Biochemist: The target is an Rrf2 family transcriptional regulator from Paracoccus: MKLTRYTDYALRALIYLAANDGGLTSIRQIADAHGISQNHLMKIVQDLGNAGFIKTVRGRHGGLRLARPAAEITIGQVVRHTEDDGAMVDCSTCRIAEGCGLPAVFAEAREAFVTVLDRCRLSDVARTPDAFRHLFAV

The starting minibinder is: MKMTKDEYYKEAMKLLEAYKEEGGLSEEDYDDLLDAFFIIAMELGNKGTMESIKEAFKKAKEEFEAEQ

Computed backbone of the complex, before any changes:
Amino acid sequence: MKLTRYTDYALRALIYLAANDGGLTSIRQIADAHGISQNHLMKIVQDLGNAGFIKTVRGRHGGLRLARPAAEITIGQVVRHTEDDGAMVDCSTCRIAEGCGLPAVFAEAREAFVTVLDRCRLSDVARTPDAFRHLFAV
Amino acid sequence: MKMTKDEYYKEAMKLLEAYKEEGGLSEEDYDDLLDAFFIIAMELGNKGTMESIKEAFKKAKEEFEAEQ
């Protein structure tokens, strides 16, 4: 199973916010840290904000932060949101799709995969700000 | 007329770049305005129209200038 680039970027943004806990983060900071275009990141952040993962603060000293504590966000919650239509097989062109048991098997496998991610908290992945900054900055 | 989210944010960046070319902003002030514009665009519910982009940008400029 392969997660989309969208999911990868969404997780990286959330991990960055979790590592920078206690402060407000700019779009530019996240984009620069991961080499993501600002346009693409804005779309991701809007989606995550609508889903309740990110909160915004207006004004000159504003920015982005997690909407909930990092310990209350699981990787599985994020993946379910960003991959909510992620069937593992495309049955639209399959001539035996009606009688085929394969989609049900893969749906169970996908659910098991995401269920493992439900045990992983964002706080567990975003260890400390110093360790996180060392991995992305020189 | 509705745009995709990609088109919406690309048009928003064009508007912001045009404002930057009109002059005067430090790089830090530009970055702050970018964040303010994006946050307001997100809060206004992003209807995918050029009118909503212009509304968000106008509000961002007004708030940014009022804090100077």
């Amino acid at each position: 199973m392969k997660l989309t680039r969208y999911t990868d970027y969404a997780l990286r943004a959330l991990i960055y916010l979790a590592a920078n806990d206690g402060g407000l983060t700019s779009i530019r900071q996240i984009a620069d840290a991961h080499g993501i275009s600002q346009n693409h990141l804005m779309k991701i952040v809007q989606d995550l904000g609508n889903a309740g993962f990110i909160k915004t603060v207006r004004g000159r000293h504003g920015g982005l932060r997690l909407a909930r504590p990092a310990a209350e966000i699981t990787i599985g919650q994020v993946v379910r949101h960003t991959e909510d239509d992620g069937a593992m097989v495309d049955c639209s062109t399959c001539r035996i799709a009606e009688g085929c048991g394969l989609p049900a098997v893969f749906a169970e496998a996908r659910e098991a995969f995401v269920t493992v991610l439900d045990r992983c908290r964002l706080s567990d992945v975003a260890r400390t700000p110093d360790a996180f900054r060392h991995l992305f900055a020189v | 007329m509705k745009m995709t989210k990609d088109e919406y944010y690309k048009e928003a960046m064009k508007l912001l770049e045009a404002y930057k070319e009109e002059g005067g902003l430090s790089e830090e002030d530009y970055d702050d305005l970018l964040d303010a514009f994006f946050i307001i665009a997100m809060e206004l519910g992003n209807k995918g129209t050029m009118e909503s982009i212009k509304e968000a940008f106008k509000k961002a400029k007004e708030e940014f200038e009022a804090e100077q």

Structural biologist: Every structure and binding outcome here is computed rather than measured.

Biochemist: Does Y to T at binder position 9, with M to F at 42, weaken or strengthen binding?

Structural biologist: Weakens, by prediction. Helix 1 loses a ring and helix 2 gains one, but neither the start nor this mutant docks reliably, so contacts offer no explanation.

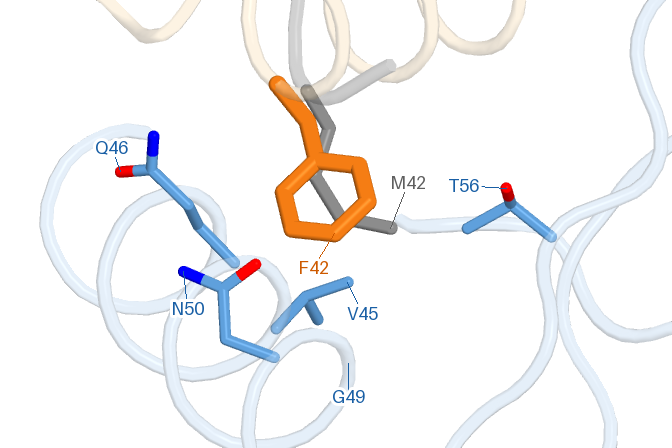
M to F at binder position 42, old side chain gray and new orange, with target V45, Q46 and T56 in blue. Only one of the repeated predictions is pictured each time, with dashes for its possible hydrogen bonds; only those that persist from model to model count as bonds in the text.

Biochemist: Can you tell me whether E to P at position 63 loosens or tightens the grip?

Structural biologist: It loosens the predicted grip. Proline may disrupt helix 3, though the pose remains uncertain.

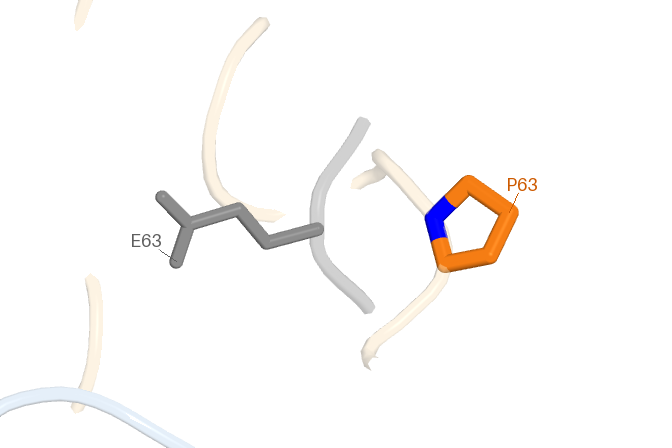
E to P at position 63, the old binder overlaid on the new pose, with no target residue near enough to draw.

Biochemist: I'm considering ordering F to Y at position 38. Does it bind better or worse?

Structural biologist: Worse; predicted binding drops. This adds a hydroxyl on helix 2, with no dependable pose to show why that matters.

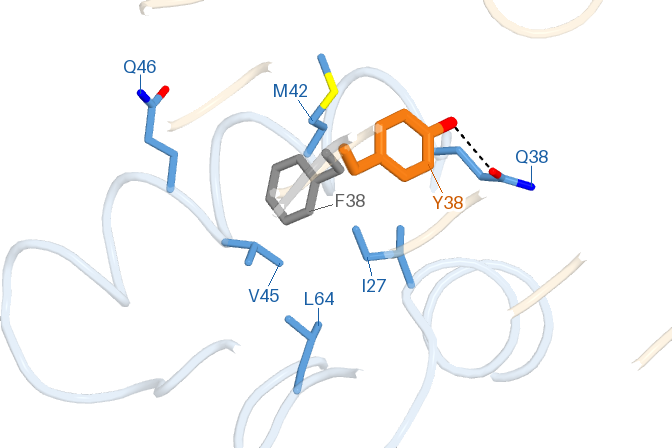
F to Y at position 38, with target I27, M42 and V45.

Biochemist: Does D to I at position 35, with N to R at 46, weaken or strengthen binding?

Structural biologist: Weakens, as modelled. Helix 2 loses a negative charge and a loop gains a positive one; docking stays unresolved.

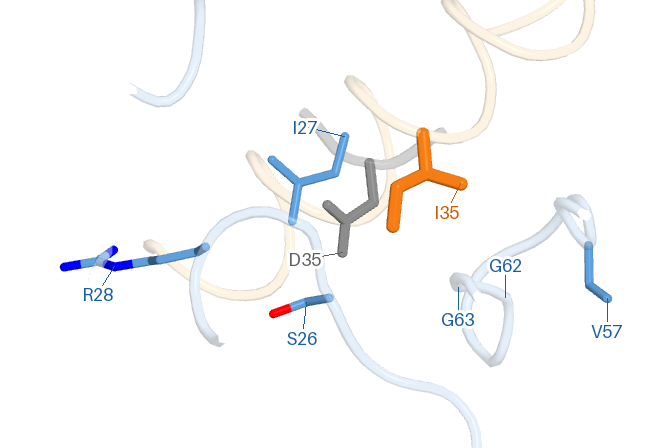
D to I at position 35, with target S26, I27 and R28.

Biochemist: How does D to P at position 6, with E to D at 63, affect the grip?

Structural biologist: It's predicted to loosen. Both new residues generally suit helices poorly, but I have no trustworthy contacts to compare.

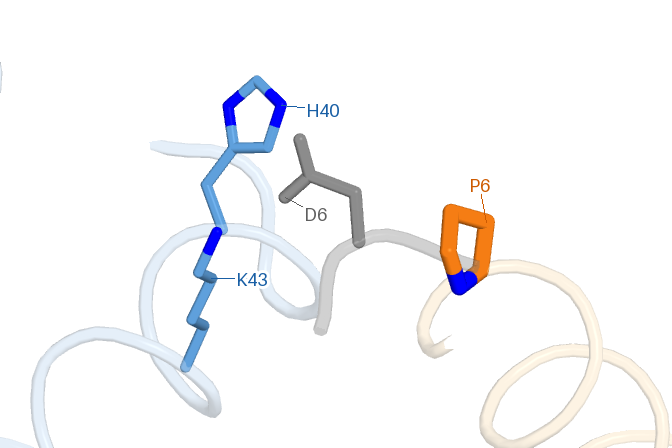
D to P at position 6, with target H40 and K43.

Biochemist: Would D to N at position 35, with F to E at 64, bind better or worse?

Structural biologist: Worse, computationally. Helix 2 loses an acid and helix 3 trades a ring for one, with placement still uncertain.

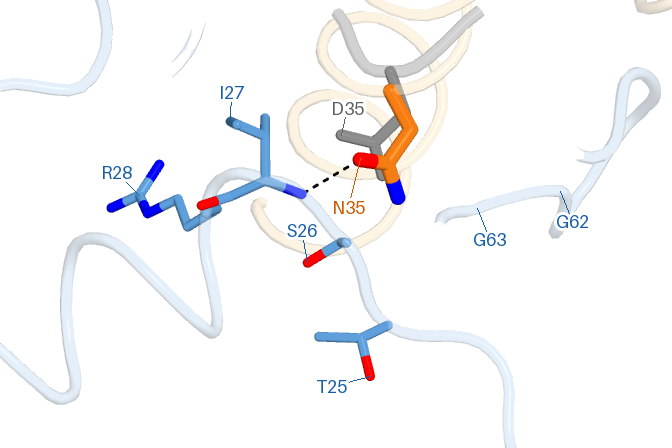
D to N at position 35, with target S26, I27 and R28.

Biochemist: Does I to N at position 39, with M to T at 42, weaken or strengthen binding?

Structural biologist: Predicted binding weakens. Making helix 2 more polar might remove useful hydrophobic surface, but no reliable pose confirms that.

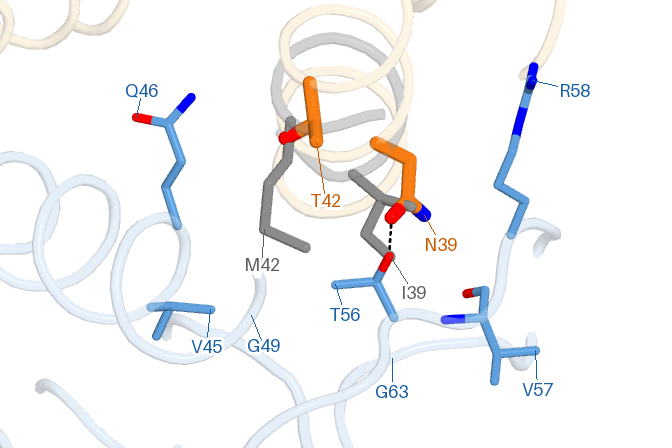
I to N at position 39 and M to T at 42, with target Q46, T56 and R58.

Biochemist: Can you say whether D to Y at position 35 loosens or tightens the grip?

Structural biologist: Loosens it, in the prediction. A ring here on helix 2 leaves docking unsettled, and the start remains the incumbent.

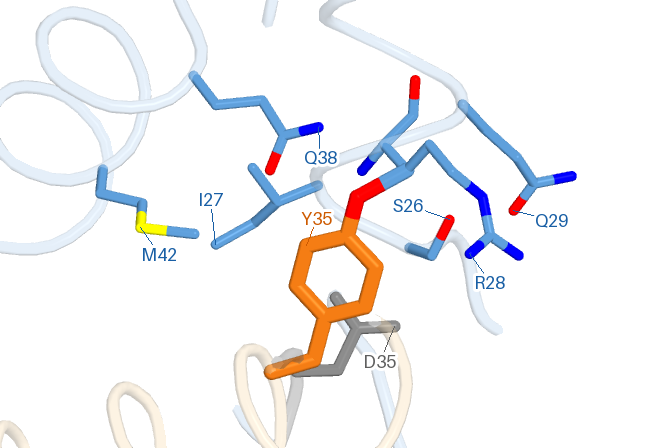
D to Y at position 35, with target S26, I27 and R28.

Biochemist: If I order M to L at position 13, should I expect better or worse binding?

Structural biologist: Better; predicted binding improves, and this becomes the incumbent. A credible pose appears, with L13 on binder helix 1 against target Q38, N39 and M42. Leucine is less flexible than methionine and may settle more readily against that helical surface.

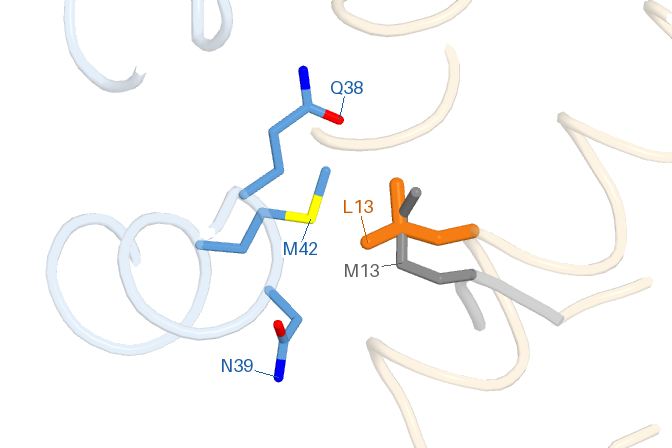
M to L at position 13, with target Q38, N39 and M42.

Biochemist: Does Y to N at position 9 weaken or strengthen that incumbent's binding?

Structural biologist: Weakens it greatly, by prediction. On helix 1, binder Y9 rests against target N39, M42, K43 and Q46, hydrogen-bonding to the last. With asparagine, reliable docking disappears; it is probably too short to cover that surface and reach target Q46.

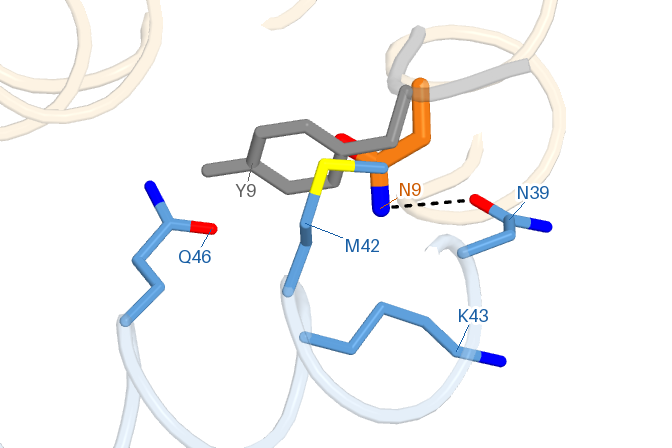
Y to N at position 9, with target N39, M42, K43 and Q46.

Biochemist: What does L to Y at position 13 do to the grip?

Structural biologist: The modelled grip weakens, so leucine stays. Its fit against target Q38, N39 and M42 gives way to an uncertain pose. Tyrosine may be too bulky there.

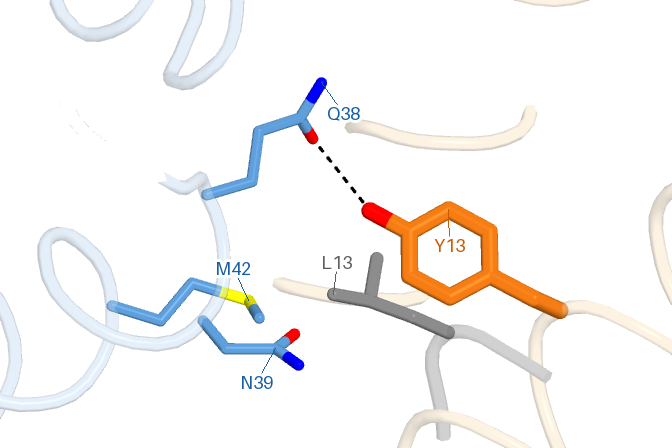
L to Y at position 13, with target Q38, N39 and M42.

Biochemist: I'm weighing K to S at position 5, with D to W at 31. Better or worse?

Structural biologist: Worse; expected binding drops. On helix 1, binder K5 leans on target K43, which serine only grazes. On helix 2, tryptophan contacts target R28 and Q38 but forfeits aspartate's salt bridge to R28. Binder D29 also loses its bridge to target R60, and binder M42 its backbone hydrogen bond to target Q46. The added packing seemingly can't compensate, though either substitution could be responsible.

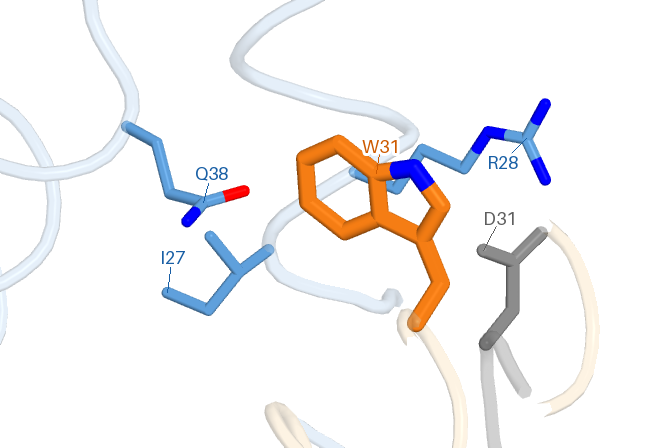
D to W at position 31, with target I27, R28 and Q38.

Biochemist: Does E to Q at position 17, with F to L at 64, weaken or strengthen binding?

Structural biologist: Strengthens, as predicted here, and both carry forward. Position 17, on helix 1, makes no persistent target contact either way. On helix 3, leucine keeps phenylalanine's packing and backbone hydrogen bond with target R60. Elsewhere, binder D32 gains a salt bridge to target R60, while binder L34 and E63 meet target I27 and G59, respectively. Binder M42 loses its backbone bond to target Q46. The binder may seat itself better, but I can't credit either substitution alone.

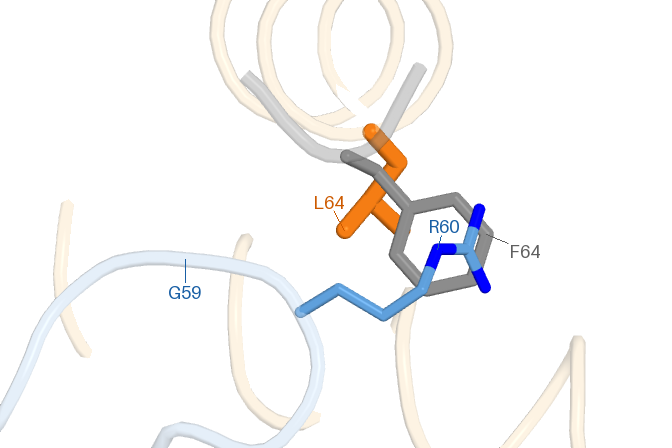
F to L at position 64, with target G59 and R60.

Biochemist: Can you tell me whether G to K at position 23, with M to L at 42, loosens or tightens the grip?

Structural biologist: Neither; the predicted grip is essentially unchanged, so the incumbent stays. Position 23, on helix 1, has no lasting contact before or after. Binder L42 keeps methionine's contact with target Q46 but loses target T56, and binder E63 stops packing against target G59.

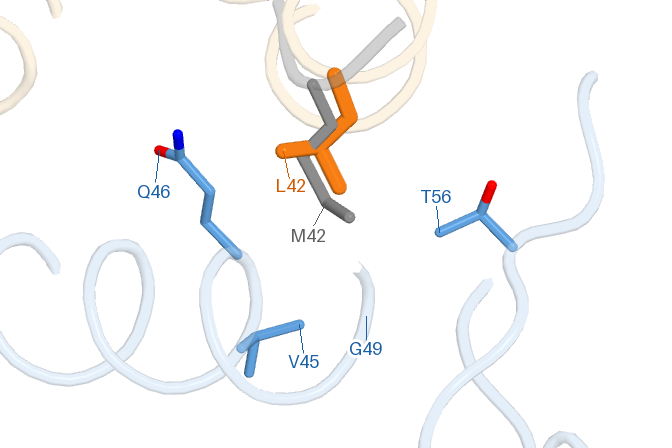
M to L at binder position 42, with target V45, Q46 and T56.

Biochemist: Suppose I order F to W at position 37, with M to L at 42. Better or worse than the incumbent?

Structural biologist: Better; computed binding improves, and both helix 2 substitutions are kept. Binder W37 brushes target M42, where phenylalanine had no consistent contact. Binder L42 again keeps target Q46 and loses T56. The previous mutant hints that tryptophan matters, but doesn't isolate it, and so light a contact explains little.

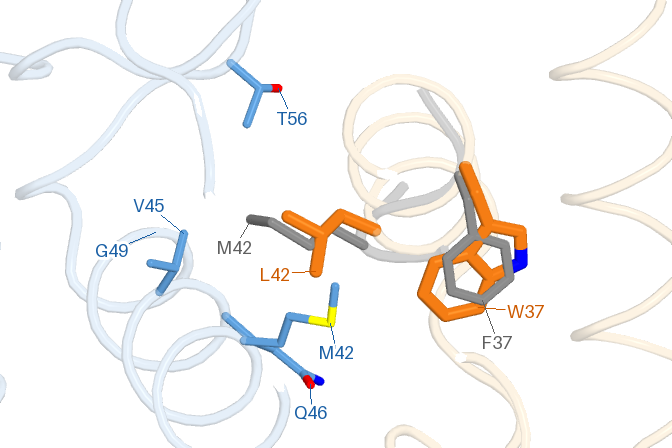
F to W at binder position 37 and M to L at 42, with target M42, Q46 and T56.

Biochemist: Does Y to I at position 9, with D to T at 35, weaken or strengthen binding?

Structural biologist: Predicted binding weakens sharply. Isoleucine still meets target N39, M42 and K43 but lacks tyrosine's hydrogen bond to target Q46. Threonine preserves aspartate's contact with target S26 and hydrogen bond to the target I27 backbone. Binder E63 gains packing with target R58, but binder D6 and K10 lose their links to target N39, and binder L13 leaves target Q38. Losses along helix 1 suggest the missing tyrosine matters, without clearing threonine.

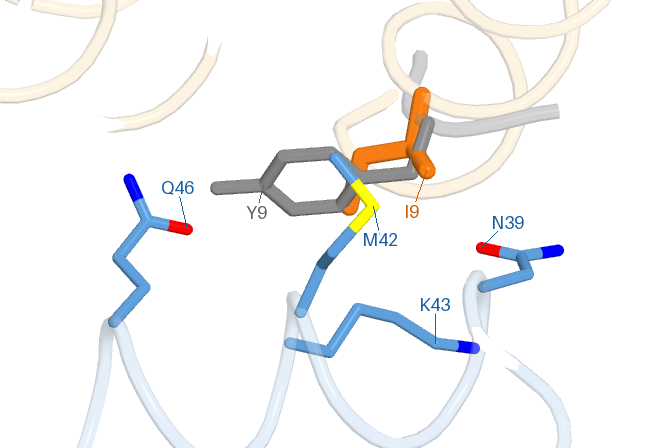
Y to I at position 9, with target N39, M42, K43 and Q46.

Biochemist: Would K to Y at position 10, with F to V at 38, loosen or tighten the grip?

Structural biologist: Loosen it severely, in the model. In the incumbent, K10 touches target N39, and F38 covers the target's hydrophobic I27, M42 and V45. The mutant has no dependable pose. Valine may be too small for that patch, though position 10 could also contribute.

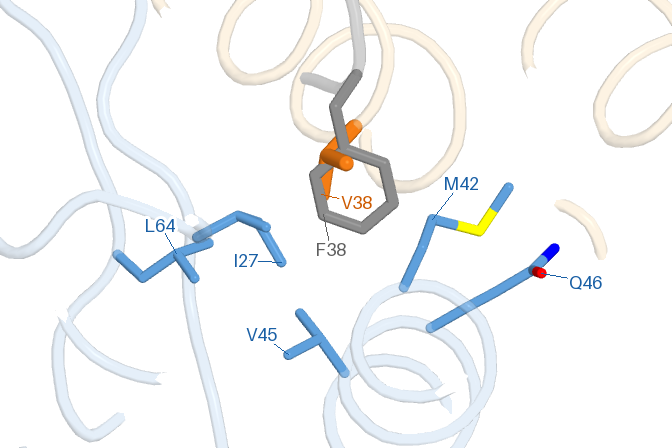
F to V at position 38, with target I27, M42 and V45.

Biochemist: Which design comes out best overall?

Structural biologist: The one carrying L13, Q17, W37, L42 and L64. It has a confidently modelled interface and is predicted to bind far better than the start: MKMTKDEYYKEALKLLQAYKEEGGLSEEDYDDLLDAWFIIALELGNKGTMESIKEAFKKAKEELEAEQ

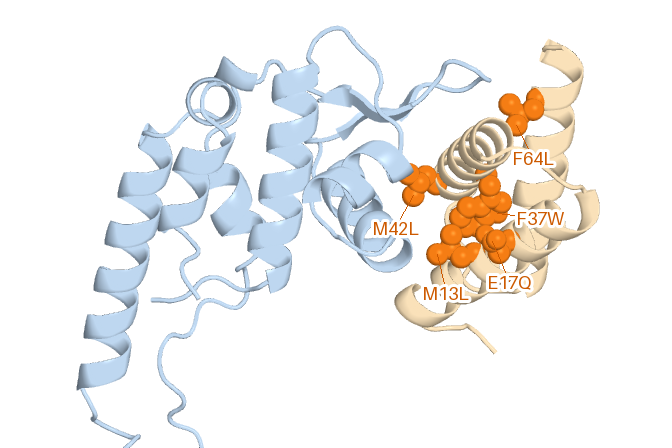
The final complex, target pale blue and binder pale orange, with side chains that differ from the start as orange spheres.

Biochemist: What does this target want from a binder?

Structural biologist: On binder helix 1, the predictions favor tyrosine at 9, combining broad packing with a hydrogen bond to target Q46, and leucine at 13 against target Q38 and N39. On helix 2, they favor hydrophobic side chains: L34 and F38 over target I27 and M42, and I39 beside target T56 and V57.

Around that core, binder acids pair with target bases: D6 with K43, E27 and D31 with R28, D32 with R60, and E43 and E63 with R58. Binder D35 hydrogen-bonds to the target's backbone, while helix 3 holds the target loop at G59 and R60.

The predictions disfavor smaller residues at 9 and tyrosine at 13. More tentatively, because substitutions were paired or poses uncertain, they argue against replacing binder D31, D35, F38 or I39, or putting proline in the helices.